Designing a minibinder for a bacterial Imm33-like domain-containing protein

Target, the Imm33-like domain-containing protein: MTQPVLLGASRSIIDGSAEWPIHGLRHRAEGQTSGWYVWSGELSDADDFFQPWHHEHFLEQWPELAHLLDLPPGSRFLVAPGHEDHWEDPALLDV

Starting binder, 65 residues: LKKYTKKELADAMAEMEAGFAKYMEEKGGDLDEALKALRKYMIGRYGDRNLYDRLINQLYKEHLQ

Here is the predicted structure of the unmutated complex.
């Protein structure tokens, strides 16, 4: 049986008010999480900055980002109109 | 998150803007390729991954929105 896969998303990503660029980074997967964290605006250390969100709901709201979720742990991405980039950040694997 | 003085942020942002102008010219106006080159330069120049995220947000706000 498949279980729901979770990512962390900032409130602006969830409620659709996000402004470009959209950022992502991926830690190691744990439990039901893929390790993805996706946000818009200034990254924060606040405990409630990222909320758990189902991959399925993210894909419904952000279909243009779906292919990026296939990138492996240790990846970062940046997306905006006319621009898409991803790169490796091995320090992400030490968290 | 690492803290930066006002001067350090201003200097980094000035370098970001100069690099953007340079790579736009070198890439013949190709935004996608210019920003990729800029990313590689800035991340290599500064050791803080979160600094680039902050600077690219500002670049979009001031020049690409």
């Amino acid at each position: 049986m498949t279980q729901p896969v979770l990512l962390g998303a900032s409130r602006s990503i969830i409620d659709g008010s996000a402004e470009w660029p959209i950022h992502g980074l991926r830690h190691r997967a744990e439990g039901q999480t893929s390790g993805w964290y996706v946000w818009s605006g200034e990254l924060s250390d606040a405990d409630d900055f990222f909320q758990p969100w189902h991959h399925e709901h993210f894909l419904e709201q952000w279909p243009e980002l779906a292919h990026l979720l296939d990138l492996p742990p240790g990846s970062r991405f940046l997306v905006a109109p006319g621009h898409e980039d991803h790169w490796e950040d091995p320090a992400l694997l030490d968290v | 998150l690492k803290k930066y003085t006002k001067k350090e942020l201003a200097d980094a942002m000035a370098e970001m803007e100069a690099g953007f102008a340079k790579y736009m010219e070198e890439k013949g106006g190709d935004l996608d390729e210019a920003l990729k080159a800029l990313r590689k330069y800035m991340i290599g120049r500064y050791g803080d991954r979160n600094l680039y995220d902050r600077l690219i947000n500002q670049l979009y706000k001031e020049h690409l929105q």

The target site spans strands bearing His23, Arg76, Leu78, His83, Asp85 and Trp87, and loops bearing Pro21, Gly41, Glu42 and Asp89. The binder meets it mainly with its second and third helices. All structures and outcomes here come from computer predictions assessed at the interface, not from measurements.

1. Leu35, in the binder's second helix, rests against the target's His83. Does L35I impair binding?

Prediction: Yes, binding is impaired, and Leu35 stays. Isoleucine still reaches His83, but other residues of this helix lose contacts with the target's Glu84, Asp85 and Trp87. Branching close to the backbone may disturb how the helix sits.

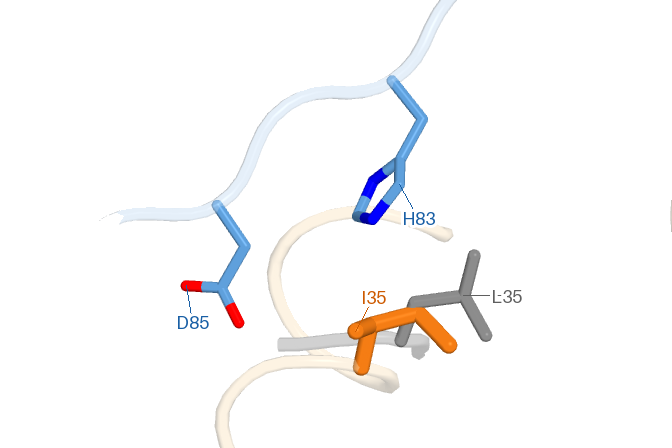
L35I, with the old side chain in gray, the new one in orange, and the target's His83 and Asp85 in blue. Here and below, any dashes link polar atoms that lie close in one sampled model; the text counts only contacts that most of the models share.

2. Tyr52, in the binder's third helix, lies against the target's Trp87. What affinity change is expected for Y52W?

Prediction: A large decrease, so Tyr52 stays. The variant cannot be placed reliably on the target, leaving no contacts to interpret. The larger ring may simply not fit.

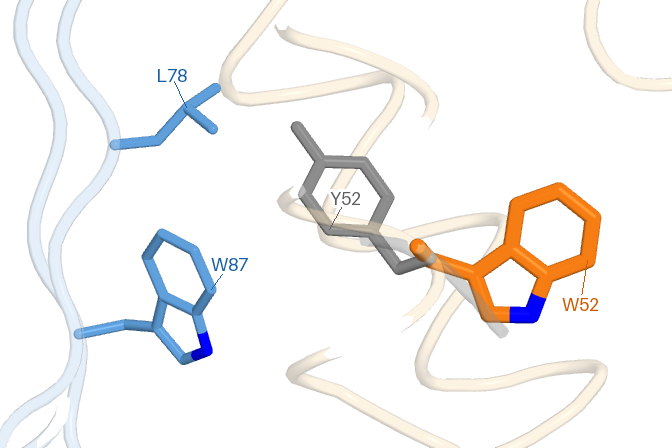
Y52W laid onto the earlier design's pose, beside the target's Leu78 and Trp87.

3. In the binder's third helix, Asp53 touches the target's His23 and forms a salt bridge with Arg76, while Asn57 hydrogen-bonds to the target's His23 and Gly41 backbone. Would a variant with D53S and N57V bind less well than the starting design?

Prediction: Yes, far less well, and the pair is dropped. Ser53 hydrogen-bonds to Arg76, Val57 merely rests against Gly41, and the binder's Arg54 loses its salt bridge to the target's Glu42. Valine's inability to replace the amide's hydrogen bonds is a plausible cause, though this variant alone cannot separate the swaps.

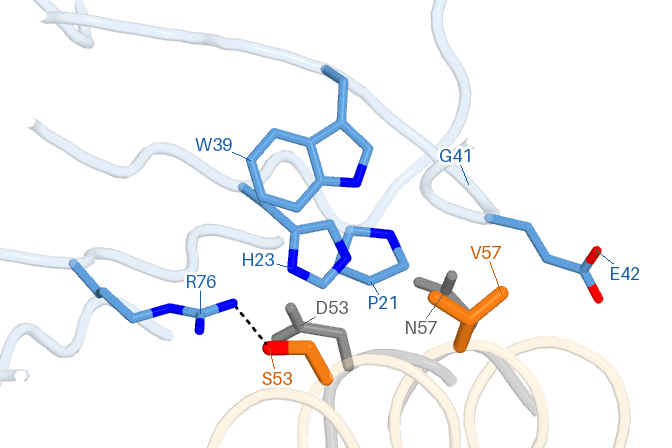
D53S and N57V with the target's His23, Gly41, Glu42 and Arg76.

4. Lys36, in the binder's second helix, leans on the target's Asp85. If K36E were the only change, would binding remain the same?

Prediction: No, it would decrease, so Lys36 stays. Glu36 finds no lasting partner, and other contacts with the target's Arg76, Glu84 and Trp87 disappear. A negative charge is probably unwelcome beside the acidic Glu84 and Asp85.

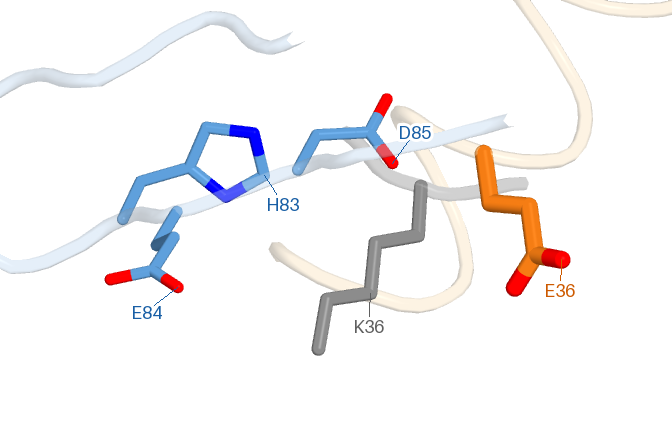
K36E near the target's His83, Glu84 and Asp85.

5. The binder's Asp53 still touches the target's His23 and pairs with Arg76. Does D53S alone impair binding?

Prediction: No, it improves binding, and this becomes the best design so far. Ser53 only grazes the target's His23, Trp39 and Arg76, but hydrogen bonds appear from the binder's Asn50 to Arg76 and from its Arg49 to the target's Glu88 backbone. The smaller side chain may let its neighbors settle better. The comparison also points to N57V as the harmful swap in variant 3.

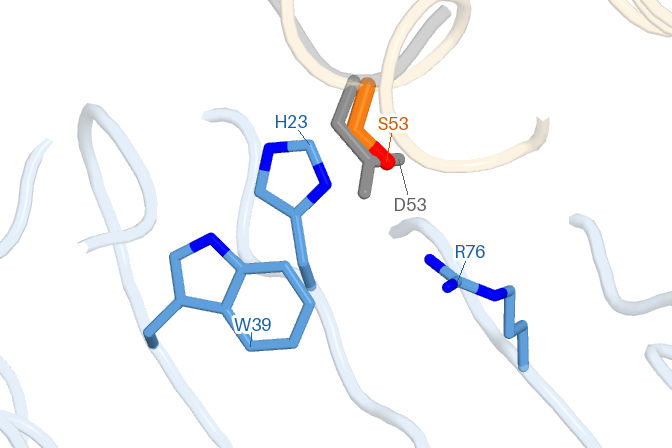
D53S with the target's His23, Trp39 and Arg76.

6. With Ser53 carried forward, the binder's Lys36 still meets the target's Asp85. What is the expected affinity change for K36P?

Prediction: A large decrease, and the swap is discarded. Pro36 makes no stable contact, and the binder's Ile43 and Tyr52 come away from the target's Trp87. Proline lacks the backbone hydrogen that helices rely on, so it probably distorts the second helix.

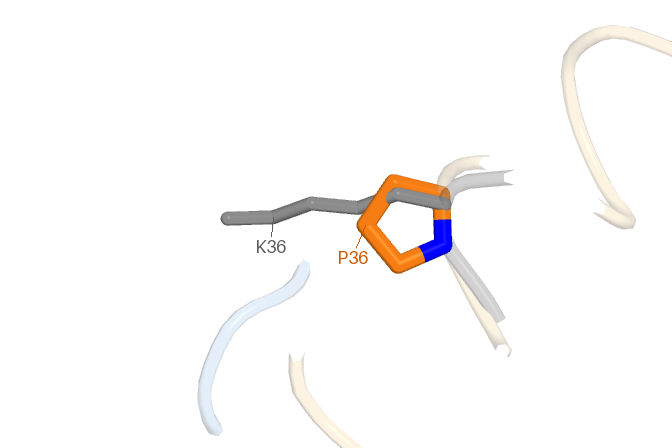
K36P, with the old binder laid onto the new pose and no target residue close enough to draw.

7. The binder's Ser53 lightly brushes the target's His23, Trp39 and Arg76. Would the S53N variant bind less well than the best design so far?

Prediction: Yes, far less well, so Ser53 stays. Asn53 touches and hydrogen-bonds to His23, while the binder's Arg49 loses its bond to the target's Glu88 backbone. The extra bulk may nudge the helix, but the contacts do not explain so large a drop.

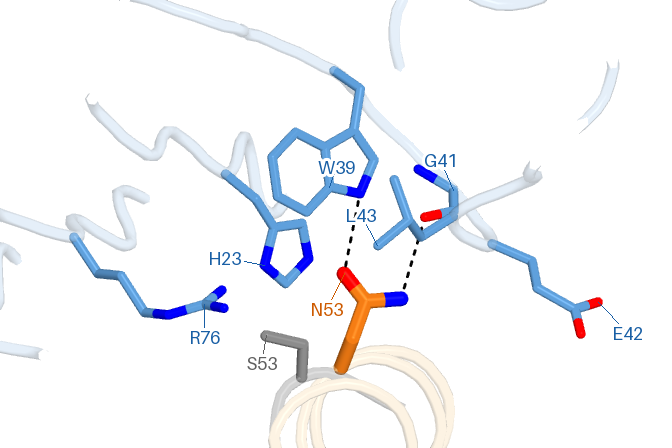
S53N among the target's His23, Trp39, Gly41 and Arg76.

8. The binder's Lys36 touches the target's Asp85, and Asn50, in its third helix, hydrogen-bonds to the target's Arg76. If K36H and N50Y were the only changes, would binding remain the same?

Prediction: No, it would decrease, and neither is kept. His36 contacts the target's His83 and Asp85 and bonds to the Glu84 backbone. Tyr50 leaves Arg76 for the target's Leu25 and Leu43, and the binder's Arg49 loses its bond to Glu88. The lost polar links may outweigh the added packing, though neither swap can be blamed alone.

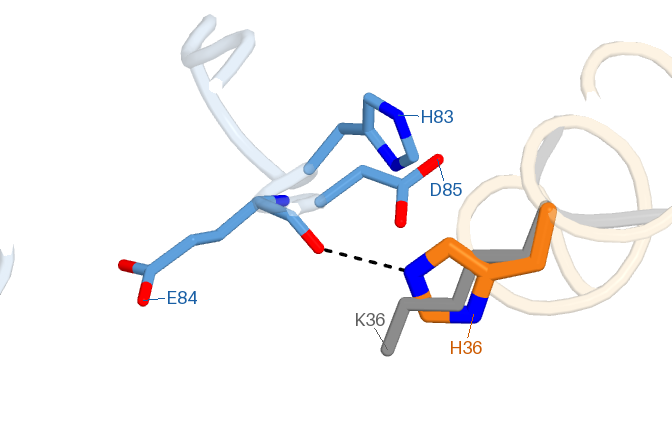
K36H beside the target's His83, Glu84 and Asp85.

9. In the binder's third helix, Arg49 lies against the target's Arg76 and Asp89 and bonds to the Glu88 backbone, while Ile56 touches the target's Leu78. Do R49S and I56F together impair binding?

Prediction: No, they improve it, giving a new best design so far. Ser49 hydrogen-bonds to the target's Trp87 and Asp89 and, through its backbone, to Arg76. Phe56 spreads across the target's Pro21, Leu78 and His83. The binder's Arg39 gains a bond to the target's His86 backbone, and its Ser53 bonds to Arg76. Removing a positive charge beside Arg76 and filling a largely hydrophobic patch could both help, but their shares are unknown.

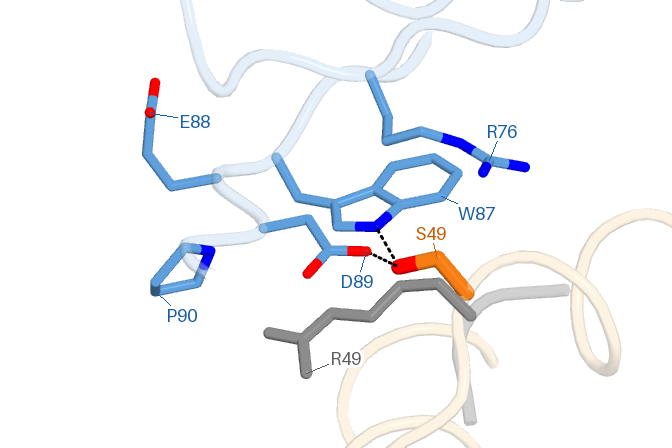
R49S with the target's Arg76, Trp87, Glu88 and Asp89.

10. Asp32, in the binder's second helix, hydrogen-bonds to the target's His83 and Glu84 backbone, and the newly adopted Ser49 bonds to Arg76, Trp87 and Asp89. What affinity change is expected for D32S with S49G?

Prediction: None to speak of, so the pair is not adopted. Ser32 keeps the His83 bond but loses Glu84, and Gly49 hardly reaches Arg76 and Asp89. The lost bonds seem dispensable, unless the swaps offset each other.

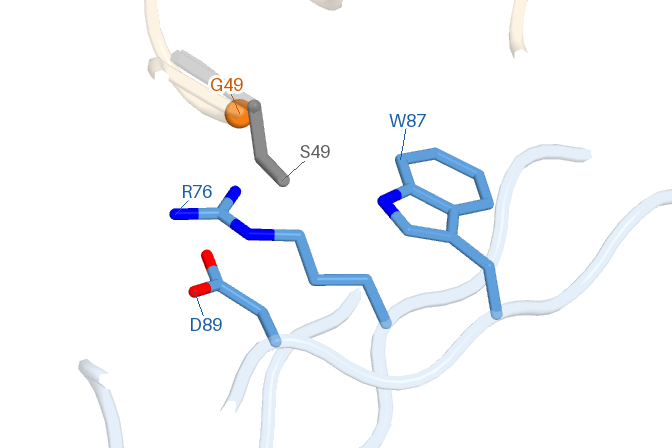
S49G near the target's Arg76, Trp87 and Asp89.

11. The binder's Ser49 bonds to the target's Arg76, Trp87 and Asp89, while its Asn50 bonds to Arg76 and touches the target's Leu43. Would a variant with S49L and N50D bind less well than the best design so far?

Prediction: Yes, less well, and both are dropped. Leu49 keeps serine's neighbors without the hydrogen bonds, and Asp50 forms a salt bridge with Arg76 but leaves Leu43. A bulky hydrophobic group among charged residues, or the cost of stripping water from aspartate, could be responsible.

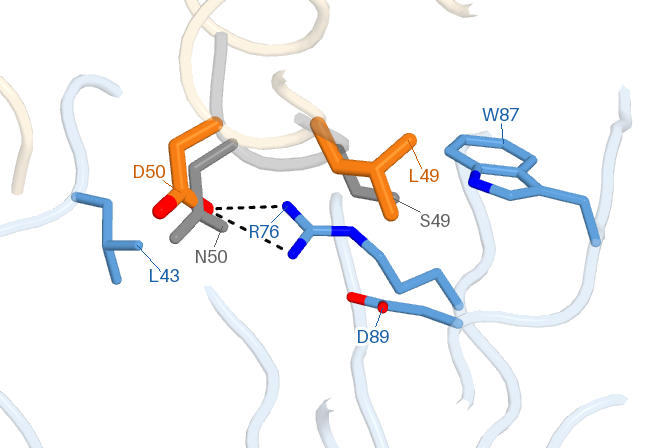
S49L and N50D with the target's Leu43, Arg76, Trp87 and Asp89.

12. Ser49 sits early in the binder's third helix, bonded to the target's Arg76, Trp87 and Asp89. If S49P were the only change, would binding remain the same?

Prediction: Yes, about the same, and Ser49 stays. Pro49 just rests against Arg76, while the binder's Arg54 gains a salt bridge with the target's Glu42. Proline is often tolerated near the start of a helix, and serine's hydrogen bonds again appear inessential.

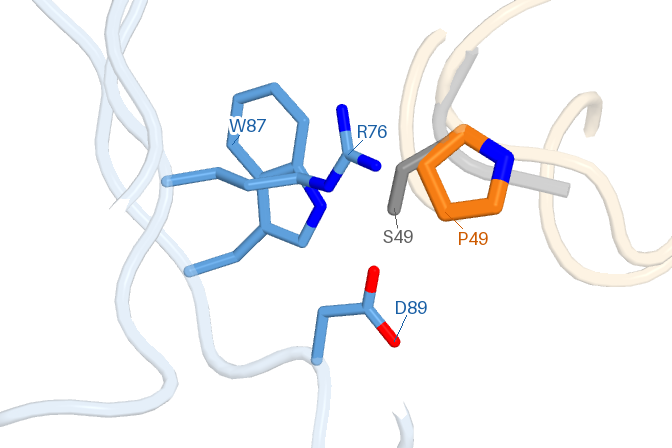
S49P beside the target's Arg76, Trp87 and Asp89.

13. The binder's Ser53 hydrogen-bonds to the target's Arg76, and its neighbor Arg54 skims the target's Glu42. Do S53H and R54Y together impair binding?

Prediction: Yes, severely, and neither is kept. The binder shifts, with His53 now against the target's Leu78, Asp85 and Trp87, and Tyr54 still scarcely reaching Glu42. The binder's Leu1 loses the target's Leu43 and Ser44, and its Asp32 loses the His83 bond. Histidine may be too large for the original pose, though R54Y could contribute.

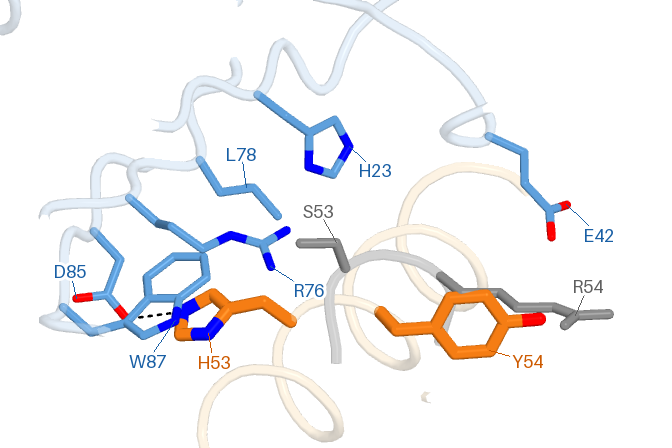
S53H and R54Y with the target's His23, Glu42, Arg76, Leu78, Asp85 and Trp87.

14. Tyr60, late in the binder's third helix, covers the target's Trp20, Pro21, Ala80 and Pro81. What is the expected affinity change for Y60W?

Prediction: Essentially none, so Tyr60 stays. Trp60 loses Trp20 but keeps the rest, suggesting that either ring can cover this hydrophobic surface.

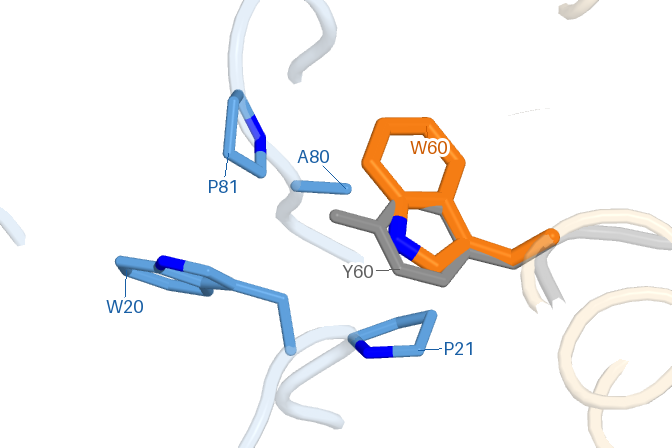
Y60W with the target's Trp20, Pro21, Ala80 and Pro81.

15. The binder's Asn50 meets the target's Leu43 and Arg76, and its Tyr60 lies over the target's Trp20, Pro21, Ala80 and Pro81. Would a variant with N50K and Y60F bind less well than the best design so far?

Prediction: Yes, far less well, and the pair is discarded. No dependable bound arrangement emerges, so contacts offer no explanation. Lysine might be repelled by Arg76, but loss of the tyrosine hydroxyl cannot be ruled out as a cause.

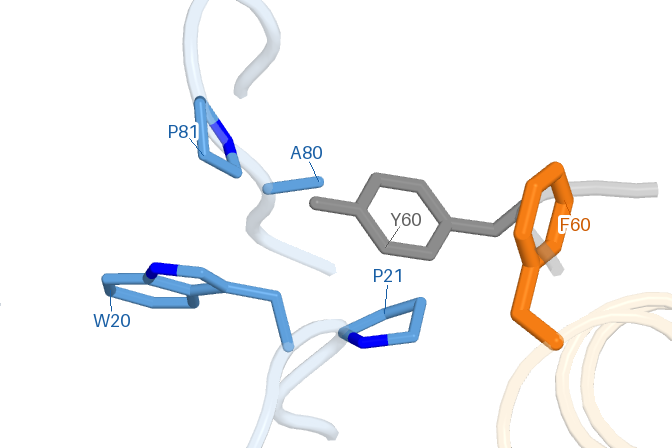
Y60F laid onto the earlier design's pose, near the target's Trp20, Pro21, Ala80 and Pro81.

16. The binder's Ser53 hydrogen-bonds to the target's Arg76, and its Asn57 to the target's His23, Glu42 and Gly41 backbone. If S53D and N57S were the only changes, would binding remain the same?

Prediction: Yes, about the same, and the pair is not adopted. Asp53 restores the Arg76 salt bridge and bonds to His23, while Ser57 keeps a His23 bond and touches the target's Pro21. A smaller polar residue at 57 may make aspartate easier to accommodate at 53.

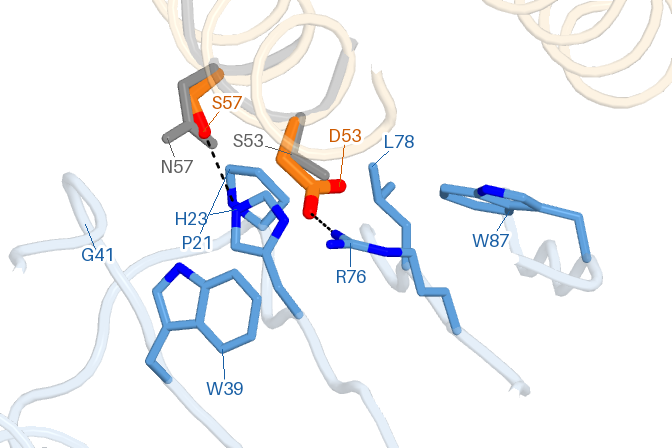
S53D and N57S among the target's Pro21, His23, Gly41 and Arg76.

The best design overall is variant 9, which carries R49S, D53S and I56F. Its interface is modelled with confidence, and it is predicted to bind far better than the starting design.

Final binder: LKKYTKKELADAMAEMEAGFAKYMEEKGGDLDEALKALRKYMIGRYGDSNLYSRLFNQLYKEHLQ

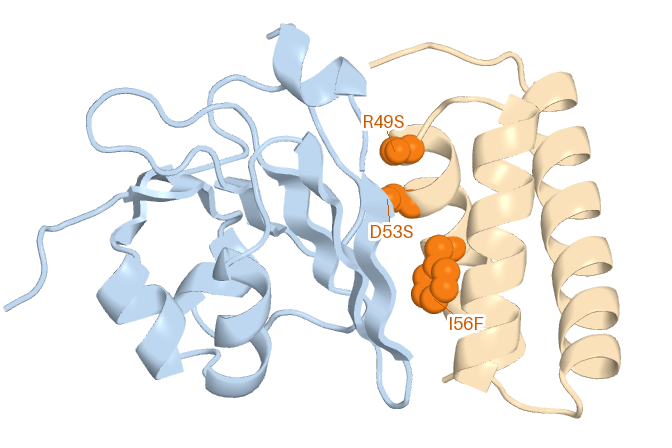
The final complex, with the target in pale blue, the binder in pale orange, and the side chains changed by R49S, D53S and I56F as orange spheres.

For this target, the predictions favor a third helix that presents aromatic rings: Tyr52 against the target's Leu78 and Trp87, Phe56 across Pro21, Leu78 and His83, and tyrosine or tryptophan at binder position 60 over Pro21, Ala80 and Pro81. Around the target's Arg76 and His23, they favor compact binder residues: serine or proline at 49, asparagine at 50, serine at 53 and a hydrogen-bonding side chain such as asparagine at 57. Asp53 with Ser57 does about as well, and the gain from Ser49 and Phe56 is known only as a pair. On the second helix, they favor keeping Leu35 against the target's His83, Lys36 and Arg39 beside Asp85, and Ile43 against Trp87.

The predictions disfavor isoleucine at binder position 35, glutamate or proline at 36, tryptophan at 52, asparagine at 53 and valine at 57. Leucine at 49, histidine at 53 and replacements for Asn50 are also suspect, though seen only in paired swaps. An added salt bridge or hydrogen bond does not by itself mean better predicted binding.